The target was the bacterial ribonuclease P protein component.

Target sequence: MSPLSWPRSRRLLASSRFTACYEQGRKFYTRHFVLFVLSRVDAGEGLRLGLTVSRKVGRAVRRNRIRRVLREFFRLHQEDIDRPFDIVVVPKRNLDPKTVDLALVEQEFPPVLSRVLREAPAAAHHERP

Starting nanobody (VHH), numbered sequentially along the chain: ELQLVESGGGLVQAGGSLTVSCAASGFTFSLNRMHWSRQAPGKERELVATINIFLAIKYADTVKGRFTISRDNAKNTLYLQMNSLKPEDTAMYYCAREERGRPGPLYWGQGTQVTVSG

Here is the predicted structure of the unmutated complex.
């Protein structure tokens, strides 16, 4: 298996998990994206990523490209986000879908993810006396 | 082309402080995990500190609380602030970068000598 694989366990698939992120998660903003971040309490590994790219963003080809670019960013940097987070990423209305590439995401996401990692400390409730 | 150049080493008294720095060129500094390592005479090279692209930091237990790693992505420079220095910290200090998509440091600088007397 490639050391940079993106297995099914990294993917947020159930609609109930998306809803939990929207309702219970914290919002973080990049210039063109919103991240909803929910810390998990289970023993699950690392991050899981959900993407909400609505039809308002553009045609299916554009939406699929945005999804691929976002997954690629998180796949390449998954070792550096070593926390049990559910993260849902949503493009803002000001995103031009034609401009999305890995360089755009690599400029916008690291400062916000640094804040996410700083402000969501490890789950201390897993410590036992 | 690709270069990591350490500087700021020198002789310092035990209990003193010193900052070493690493100037990087030839790659996109802000998108690379960076490391400080050190090697004392007759010993294996030892990882001292790491800082990733999200500014998450890890330290070796032997330096935790005394050393601070930081980076300035606008100046392509990595820093190691060393406080409360001990003779055991005497070593050649190396800057290292990790190639994107591969774990572990793949490239090393020439090193800067830190000597702690006392």
């Amino acid at each position: 298996m490639s050391p940079l694989s993106w297995p099914r366990s990294r993917r947020l698939l159930a609609s109930s998990r998306f809803t939990a992120c929207y309702e219970q998660g914290r919002k973080f903003y990049t210039r063109h994206f919103v991240l909803f971040v929910l810390s998990r309490v289970d023993a699950g590994e690392g991050l899981r990523l959900g993407l909400t790219v609505s039809r308002k963003v553009g045609r299916a080809v554009r939406r699929n490209r945005i999804r691929r670019v976002l997954r690629e960013f998180f796949r390449l940097h998954q070792e550096d986000i070593d926390r049990p987070f559910d993260i849902v990423v949503v493009p803002k209305r000001n995103l031009d879908p034609k401009t999305v590439d890995l360089a755009l995401v690599e400029q916008e996401f690291p400062p916000v993810l640094s804040r996410v990692l700083r402000e969501a400390p490890a789950a201390a409730h897993h410590e036992r006396p | 082309e690709l270069q990591l150049v350490e500087s700021g080493g020198g002789l310092v008294q035990a209990g003193g402080s010193l900052t070493v720095s690493c100037a990087a060129s030839g790659f996109t500094f802000s998108l690379n995990r960076m490391h400080w390592s050190r090697q004392a005479p007759g010993k294996e090279r030892e990882l001292v500190a790491t800082i990733n692209i999200f500014l998450a930091i890890k330290y070796a237990d032997t330096v935790k609380g005394r050393f601070t790693i930081s980076r300035d992505n606008a100046k392509n420079t990595l820093y190691l602030q060393m406080n409360s220095l001990k003779p055991e910290d005497t070593a050649m200090y190396y800057c290292a970068r990790e190639e994107r998509g591969r774990p572990g440091p793949l490239y090393w600088g020439q090193g800067t000598q830190v000597t702690v007397s006392g």

All structures and binding effects described here were predicted by computation, not measured.

## Variant 1: R33E

R33E, in the binder's CDR1, was predicted to be strongly deleterious relative to the starting design. Arg33 had formed a salt bridge with target Asp80, whereas the variant could not be placed reliably on the target. Reversing the charge probably turned attraction into repulsion.

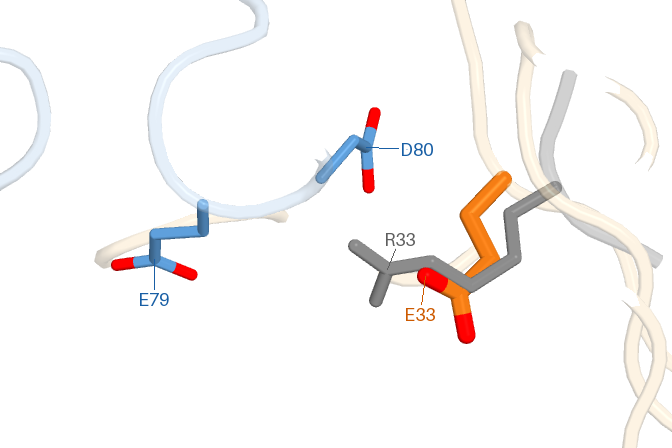
R33E beside target Glu79 and Asp80, with the old side chain in gray, the new one in orange and target residues in blue. In every panel, a dashed line is a polar contact in that particular model; some don't hold up in repeat predictions, and the text doesn't count them.

## Variant 2: R100P

R100P, in CDR3, was computed to be favorable and became the running best. Pro100 still rested against target His77 but gave up the arginine's salt bridge to target Glu106, while binder Gly101 gained a backbone-to-backbone hydrogen bond with target Leu76. Proline's restricted geometry may have shaped the loop for this pairing.

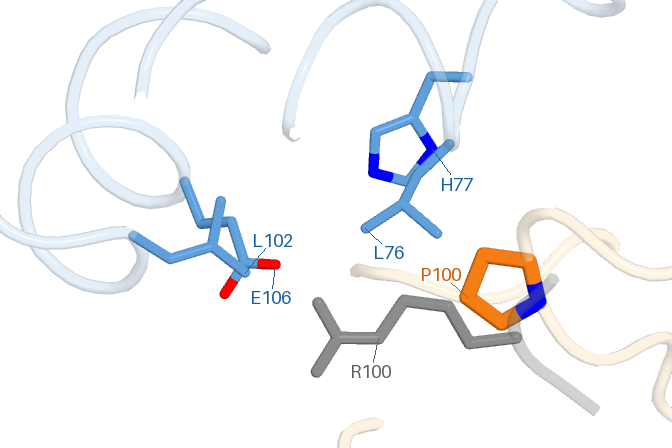
R100P with target Leu76, His77 and Glu106.

## Variant 3: G104L

With G104L in CDR3, the modelled interface deteriorated relative to the running best. Neither glycine nor leucine made a persistent target contact, but binder Gly101 lost its hydrogen bond to target Leu76, suggesting an indirect effect on loop conformation.

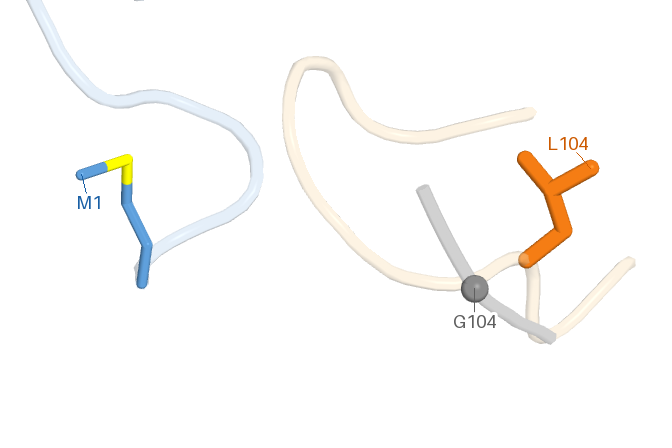
G104L with target Met1.

## Variant 4: P105N

The CDR3 substitution P105N was predicted to be beneficial and joined R100P in the running best. Pro105 had made no lasting contact, and Asn105 only grazed target Met1. Elsewhere, binder Gly101 gained a main-chain hydrogen bond with target Leu4, and binder Arg102 and Pro103 settled against target Pro3 and Leu4, respectively. Removing this proline may have freed the loop to meet the target's N-terminal segment.

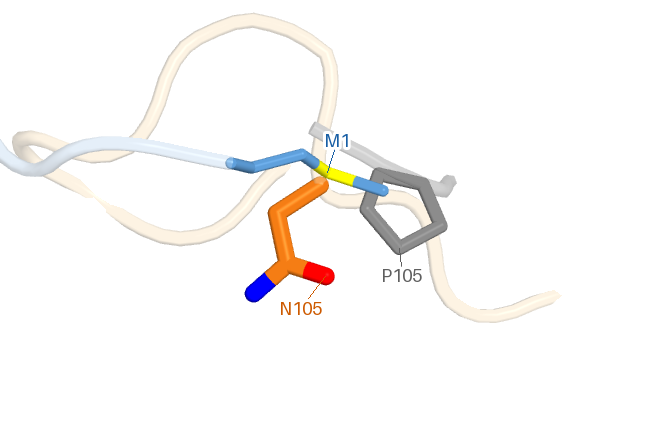
P105N with target Met1.

## Variant 5: F54Y

F54Y, in CDR2, was computed to be highly unfavorable. Phe54 had nestled among target His77, Asp80, Ile81, Pro110, Leu113, Ser114 and Leu117. Tyrosine kept these contacts except His77, along with the hydrogen bond from its backbone to Ser114, while binder Arg102 left target Pro3. This largely nonpolar site probably accommodated the added hydroxyl poorly.

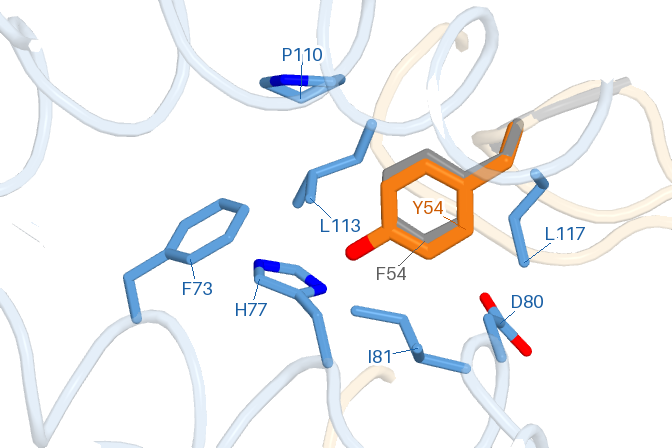
F54Y among target Phe73, His77, Ile81, Pro110, Leu113 and Leu117.

## Variant 6: G104P

G104P was predicted to be harmful. The glycine's light contact with target Met1 disappeared, as did binder Pro100's contact with target His77 and binder Gly101's hydrogen bonds to target Leu4 and Leu76. A new salt bridge between binder Arg102 and target Glu79 did not compensate. Together with G104L, this suggested that CDR3 needed glycine's conformational freedom here.

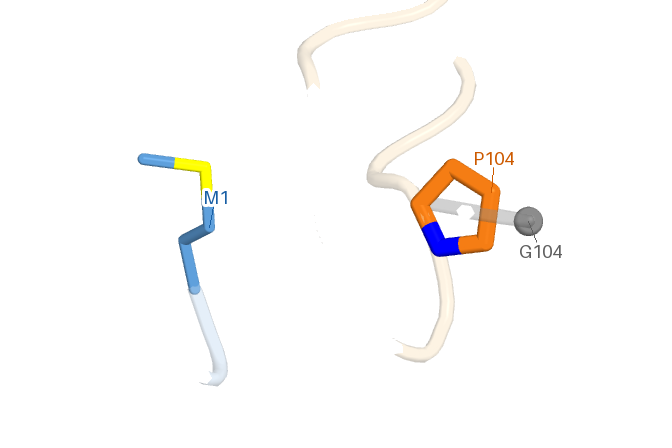
G104P with target Met1.

## Variant 7: R33H

The modelled interface deteriorated sharply with R33H. In the running best, Arg33 formed salt bridges with target Glu79 and Asp80, but histidine yielded no dependable binding arrangement. Shorter and mostly uncharged at neutral pH, it was probably a poor partner for these carboxylates.

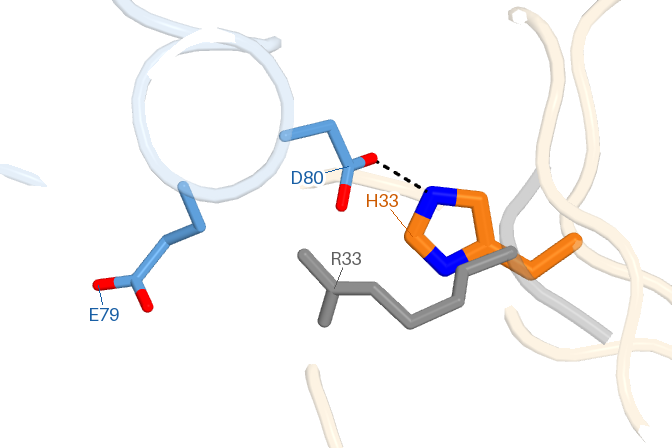
R33H beside target Glu79 and Asp80.

## Variant 8: L31Y

L31Y, in CDR1, was computed to be unfavorable. Tyrosine lay against target Glu106, as leucine had. Binder Asn52 gained a hydrogen bond to target Asp80, but binder Pro100 lost contact with target His77. The larger ring may have disturbed the fit of the neighboring loops.

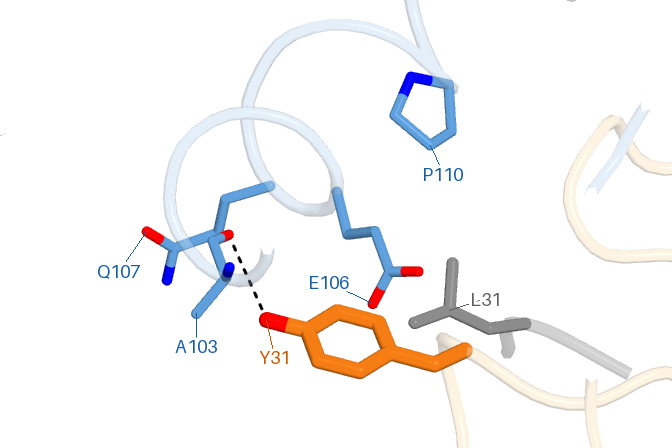
L31Y with target Ala103, Glu106, Gln107 and Pro110.

## Variant 9: P103H

P103H, in CDR3, was predicted to be deleterious. Pro103 had packed against target Leu4 and Glu79, whereas histidine merely brushed Glu79. Binder Gly101 lost its backbone pairing with target Leu4 and Leu76, and binder Arg102 lost target Pro3. The proline ring probably supplied both a packing surface and a useful constraint on the loop.

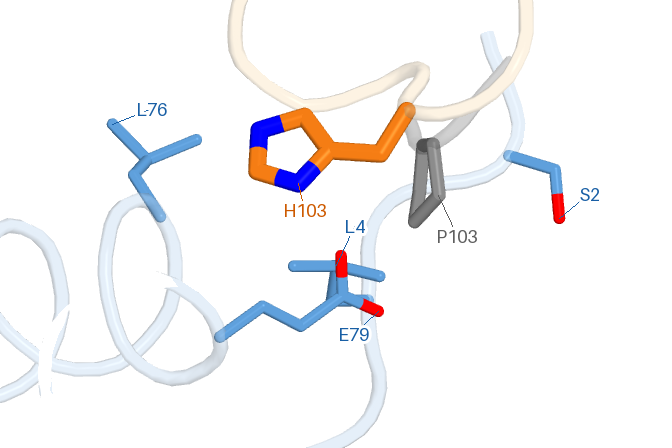
P103H with target Ser2, Leu4, Leu76 and Glu79.

## Variant 10: N52H

The CDR2 substitution N52H was predicted to be very harmful. Asn52 had sat against target Asp80, and with histidine the complex could not be modelled with confidence. The space beside Asp80 may have been too tight for a larger side chain.

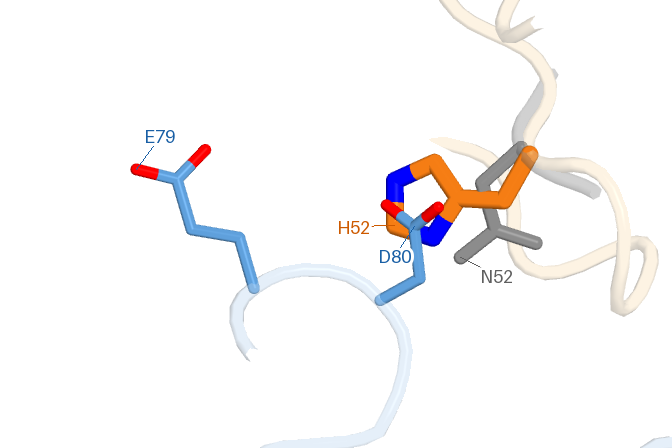
N52H beside target Glu79 and Asp80.

## Variant 11: I53F

I53F, in CDR2, was computed to be strongly unfavorable. Phenylalanine kept the isoleucine's contact with target His77 and also reached target Asp80 and Pro110. The contacts did not explain the result, although the compact, branched shape of isoleucine may have fitted better.

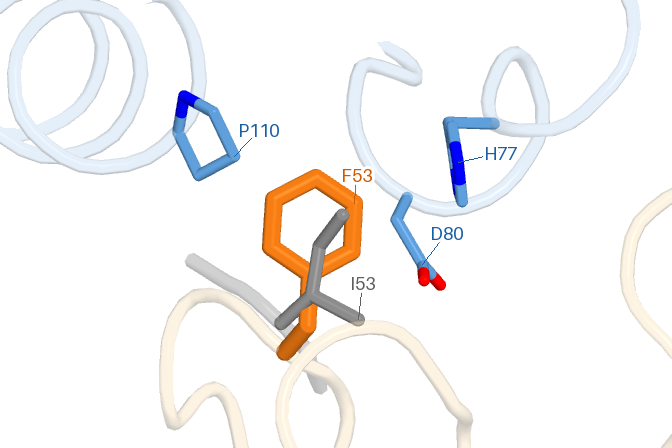
I53F with target His77, Asp80 and Pro110.

## Variant 12: R33N

With R33N, the modelled interface deteriorated. A hydrogen bond to target Asp80 replaced the salt bridges to Glu79 and Asp80, and binder Pro100, Gly101 and Arg102 lost their respective contacts with target His77, Leu4 and Pro3. A neutral amide appeared to be only a partial substitute for a positive charge.

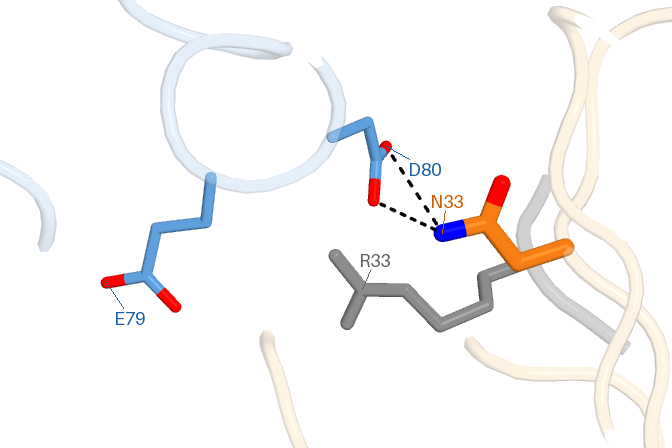
R33N beside target Glu79 and Asp80.

## Variant 13: I53K

I53K was predicted to be severely deleterious. Lysine remained against target His77, adding a hydrogen bond to it and a salt bridge to target Asp80, while binder Arg33 gained a hydrogen bond to the backbone of target Glu79. However, the nanobody shifted, and its Leu31, Phe54 and Pro100 no longer packed against target Glu106, Ser114 and His77, respectively. The new polar interactions apparently came at the expense of the surrounding fit.

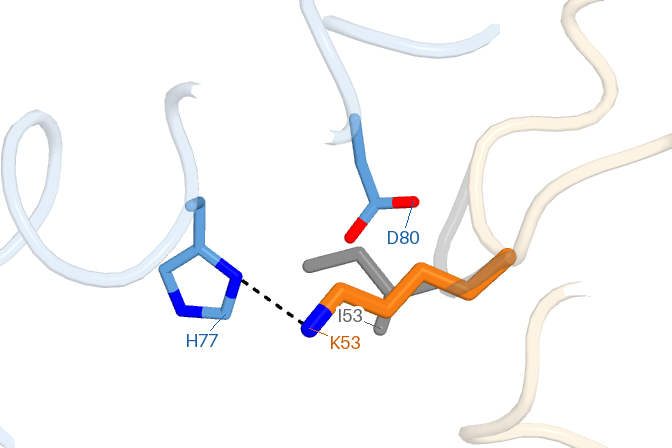
I53K with target His77 and Asp80.

## Variant 14: F54R

F54R was computed to be highly unfavorable. Phe54 had occupied the site lined by target Ile81, Pro110, Leu113 and Leu117, whereas arginine left the nanobody's placement uncertain. As with tyrosine, added polarity probably conflicted with this hydrophobic surface.

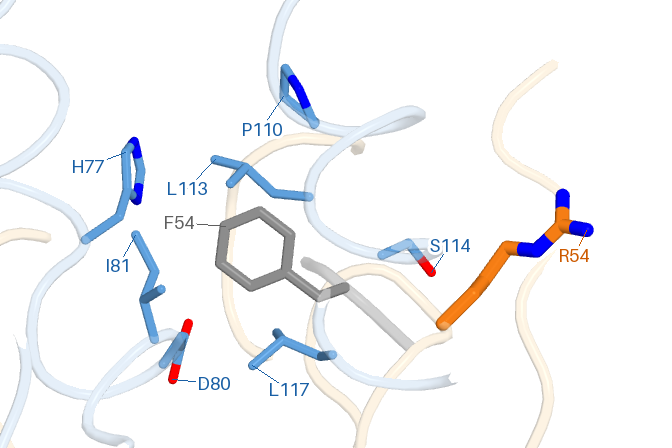
F54R, with the variant superimposed on the earlier design's pose, among target Ile81, Pro110, Leu113 and Leu117.

## Variant 15: R33K

R33K was predicted to be helpful and was carried forward with R100P and P105N. Lysine kept the salt bridge to target Asp80 but not the one to Glu79, suggesting that Asp80 was the more important partner. The contacts alone did not show why lysine outranked arginine.

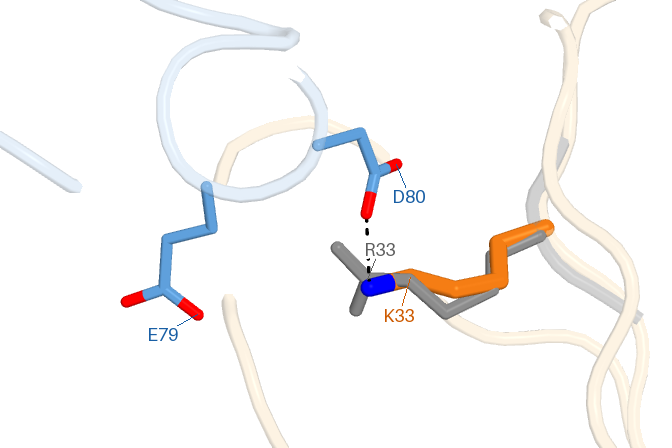
R33K beside target Glu79 and Asp80.

## Variant 16: R102D

The modelled interface deteriorated greatly with R102D in CDR3. Arg102 had leaned on target Pro3, but aspartate found no stable partner. Binder Pro100 lost target Leu76, and binder Gly101 lost its hydrogen bonds to target Leu4 and Leu76. Either the shorter side chain or the reversed charge could have unsettled the loop.

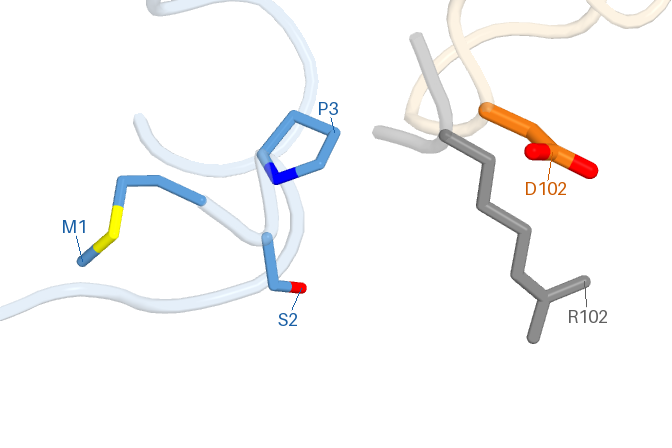
R102D with target Met1, Ser2 and Pro3.

## Variant 17: G101Q

G101Q, in CDR3, was predicted to be about neutral and was not retained. The glycine's backbone hydrogen bonds to target Leu4 and Leu76 gave way to glancing contacts. Binder Pro100 and Arg102 lost target Leu76 and Pro3, respectively, while binder Pro103 exchanged target Glu79 for Pro3. The contacts did not explain why these losses were tolerated.

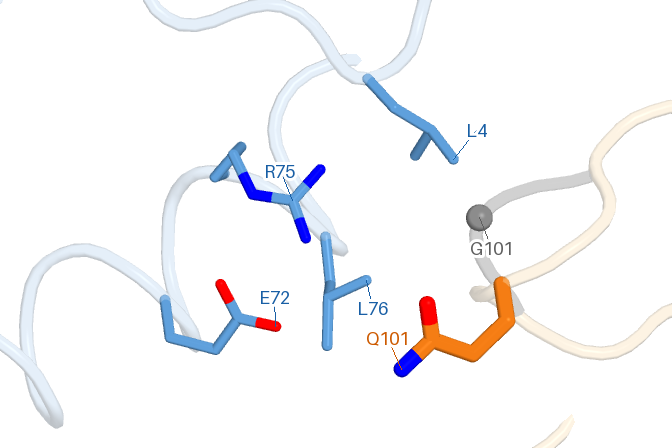
G101Q, with the old binder superimposed on the new pose, beside target Leu4, Glu72, Arg75 and Leu76.

## Variant 18: N52K

N52K was predicted to be very harmful. Asn52 had rested against target Asp80, but lysine gave no reliable model of the complex despite its complementary charge. Taken with N52H, this suggested that size mattered more than charge here.

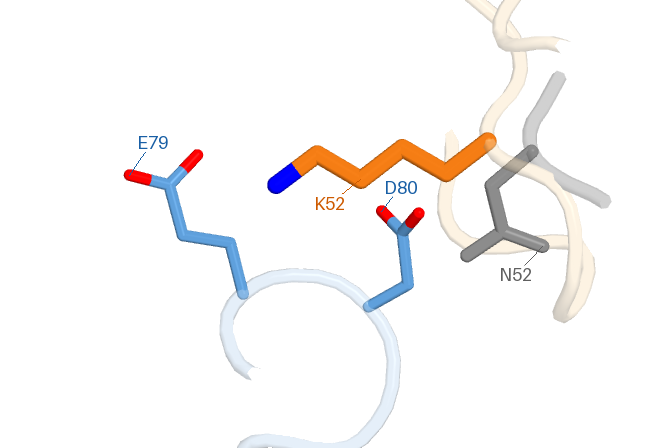
N52K beside target Glu79 and Asp80.

## Overall best design

The overall best design combined R33K, R100P and P105N and was computed to be far more favorable than the start, with a confidently predicted interface.

Final sequence: ELQLVESGGGLVQAGGSLTVSCAASGFTFSLNKMHWSRQAPGKERELVATINIFLAIKYADTVKGRFTISRDNAKNTLYLQMNSLKPEDTAMYYCAREEPGRPGNLYWGQGTQVTVSG

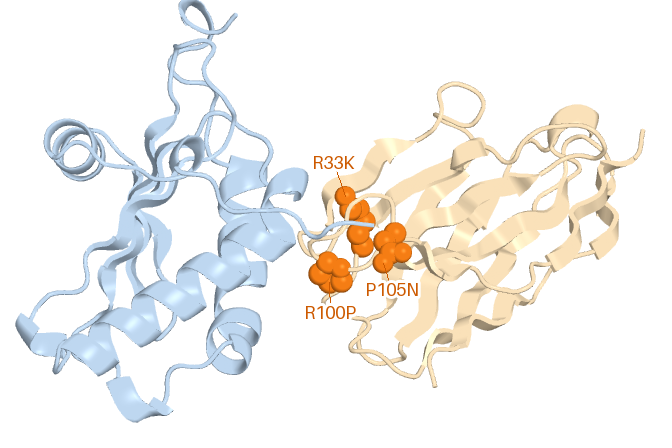
The final complex, with the target in pale blue, the binder in pale orange and the side chains that differ from the start as orange spheres.

Against this target, the predictions favored a nonpolar aromatic residue, binder Phe54, in the site formed by target Phe73, Ile81, Pro110, Leu113 and Leu117. Beside it they favored the compact Asn52 against target Asp80 and Ile53 against target His77. Binder position 33 did best with a long, positively charged side chain, preferably lysine, paired with target Asp80, and position 31 with leucine rather than tyrosine against target Glu106.

In CDR3, they favored a loop lying along the target's N-terminal segment, Leu76 and His77, with proline at binder positions 100 and 103, arginine at 102, glycine at 104 and asparagine rather than proline at 105. Position 101 tolerated glutamine, so its backbone hydrogen bonds did not appear essential.

The predictions disfavored added polarity at binder position 54, larger side chains at 52 and 53, loss of positive charge at 33, aspartate at 102, and replacement of Pro103 or Gly104.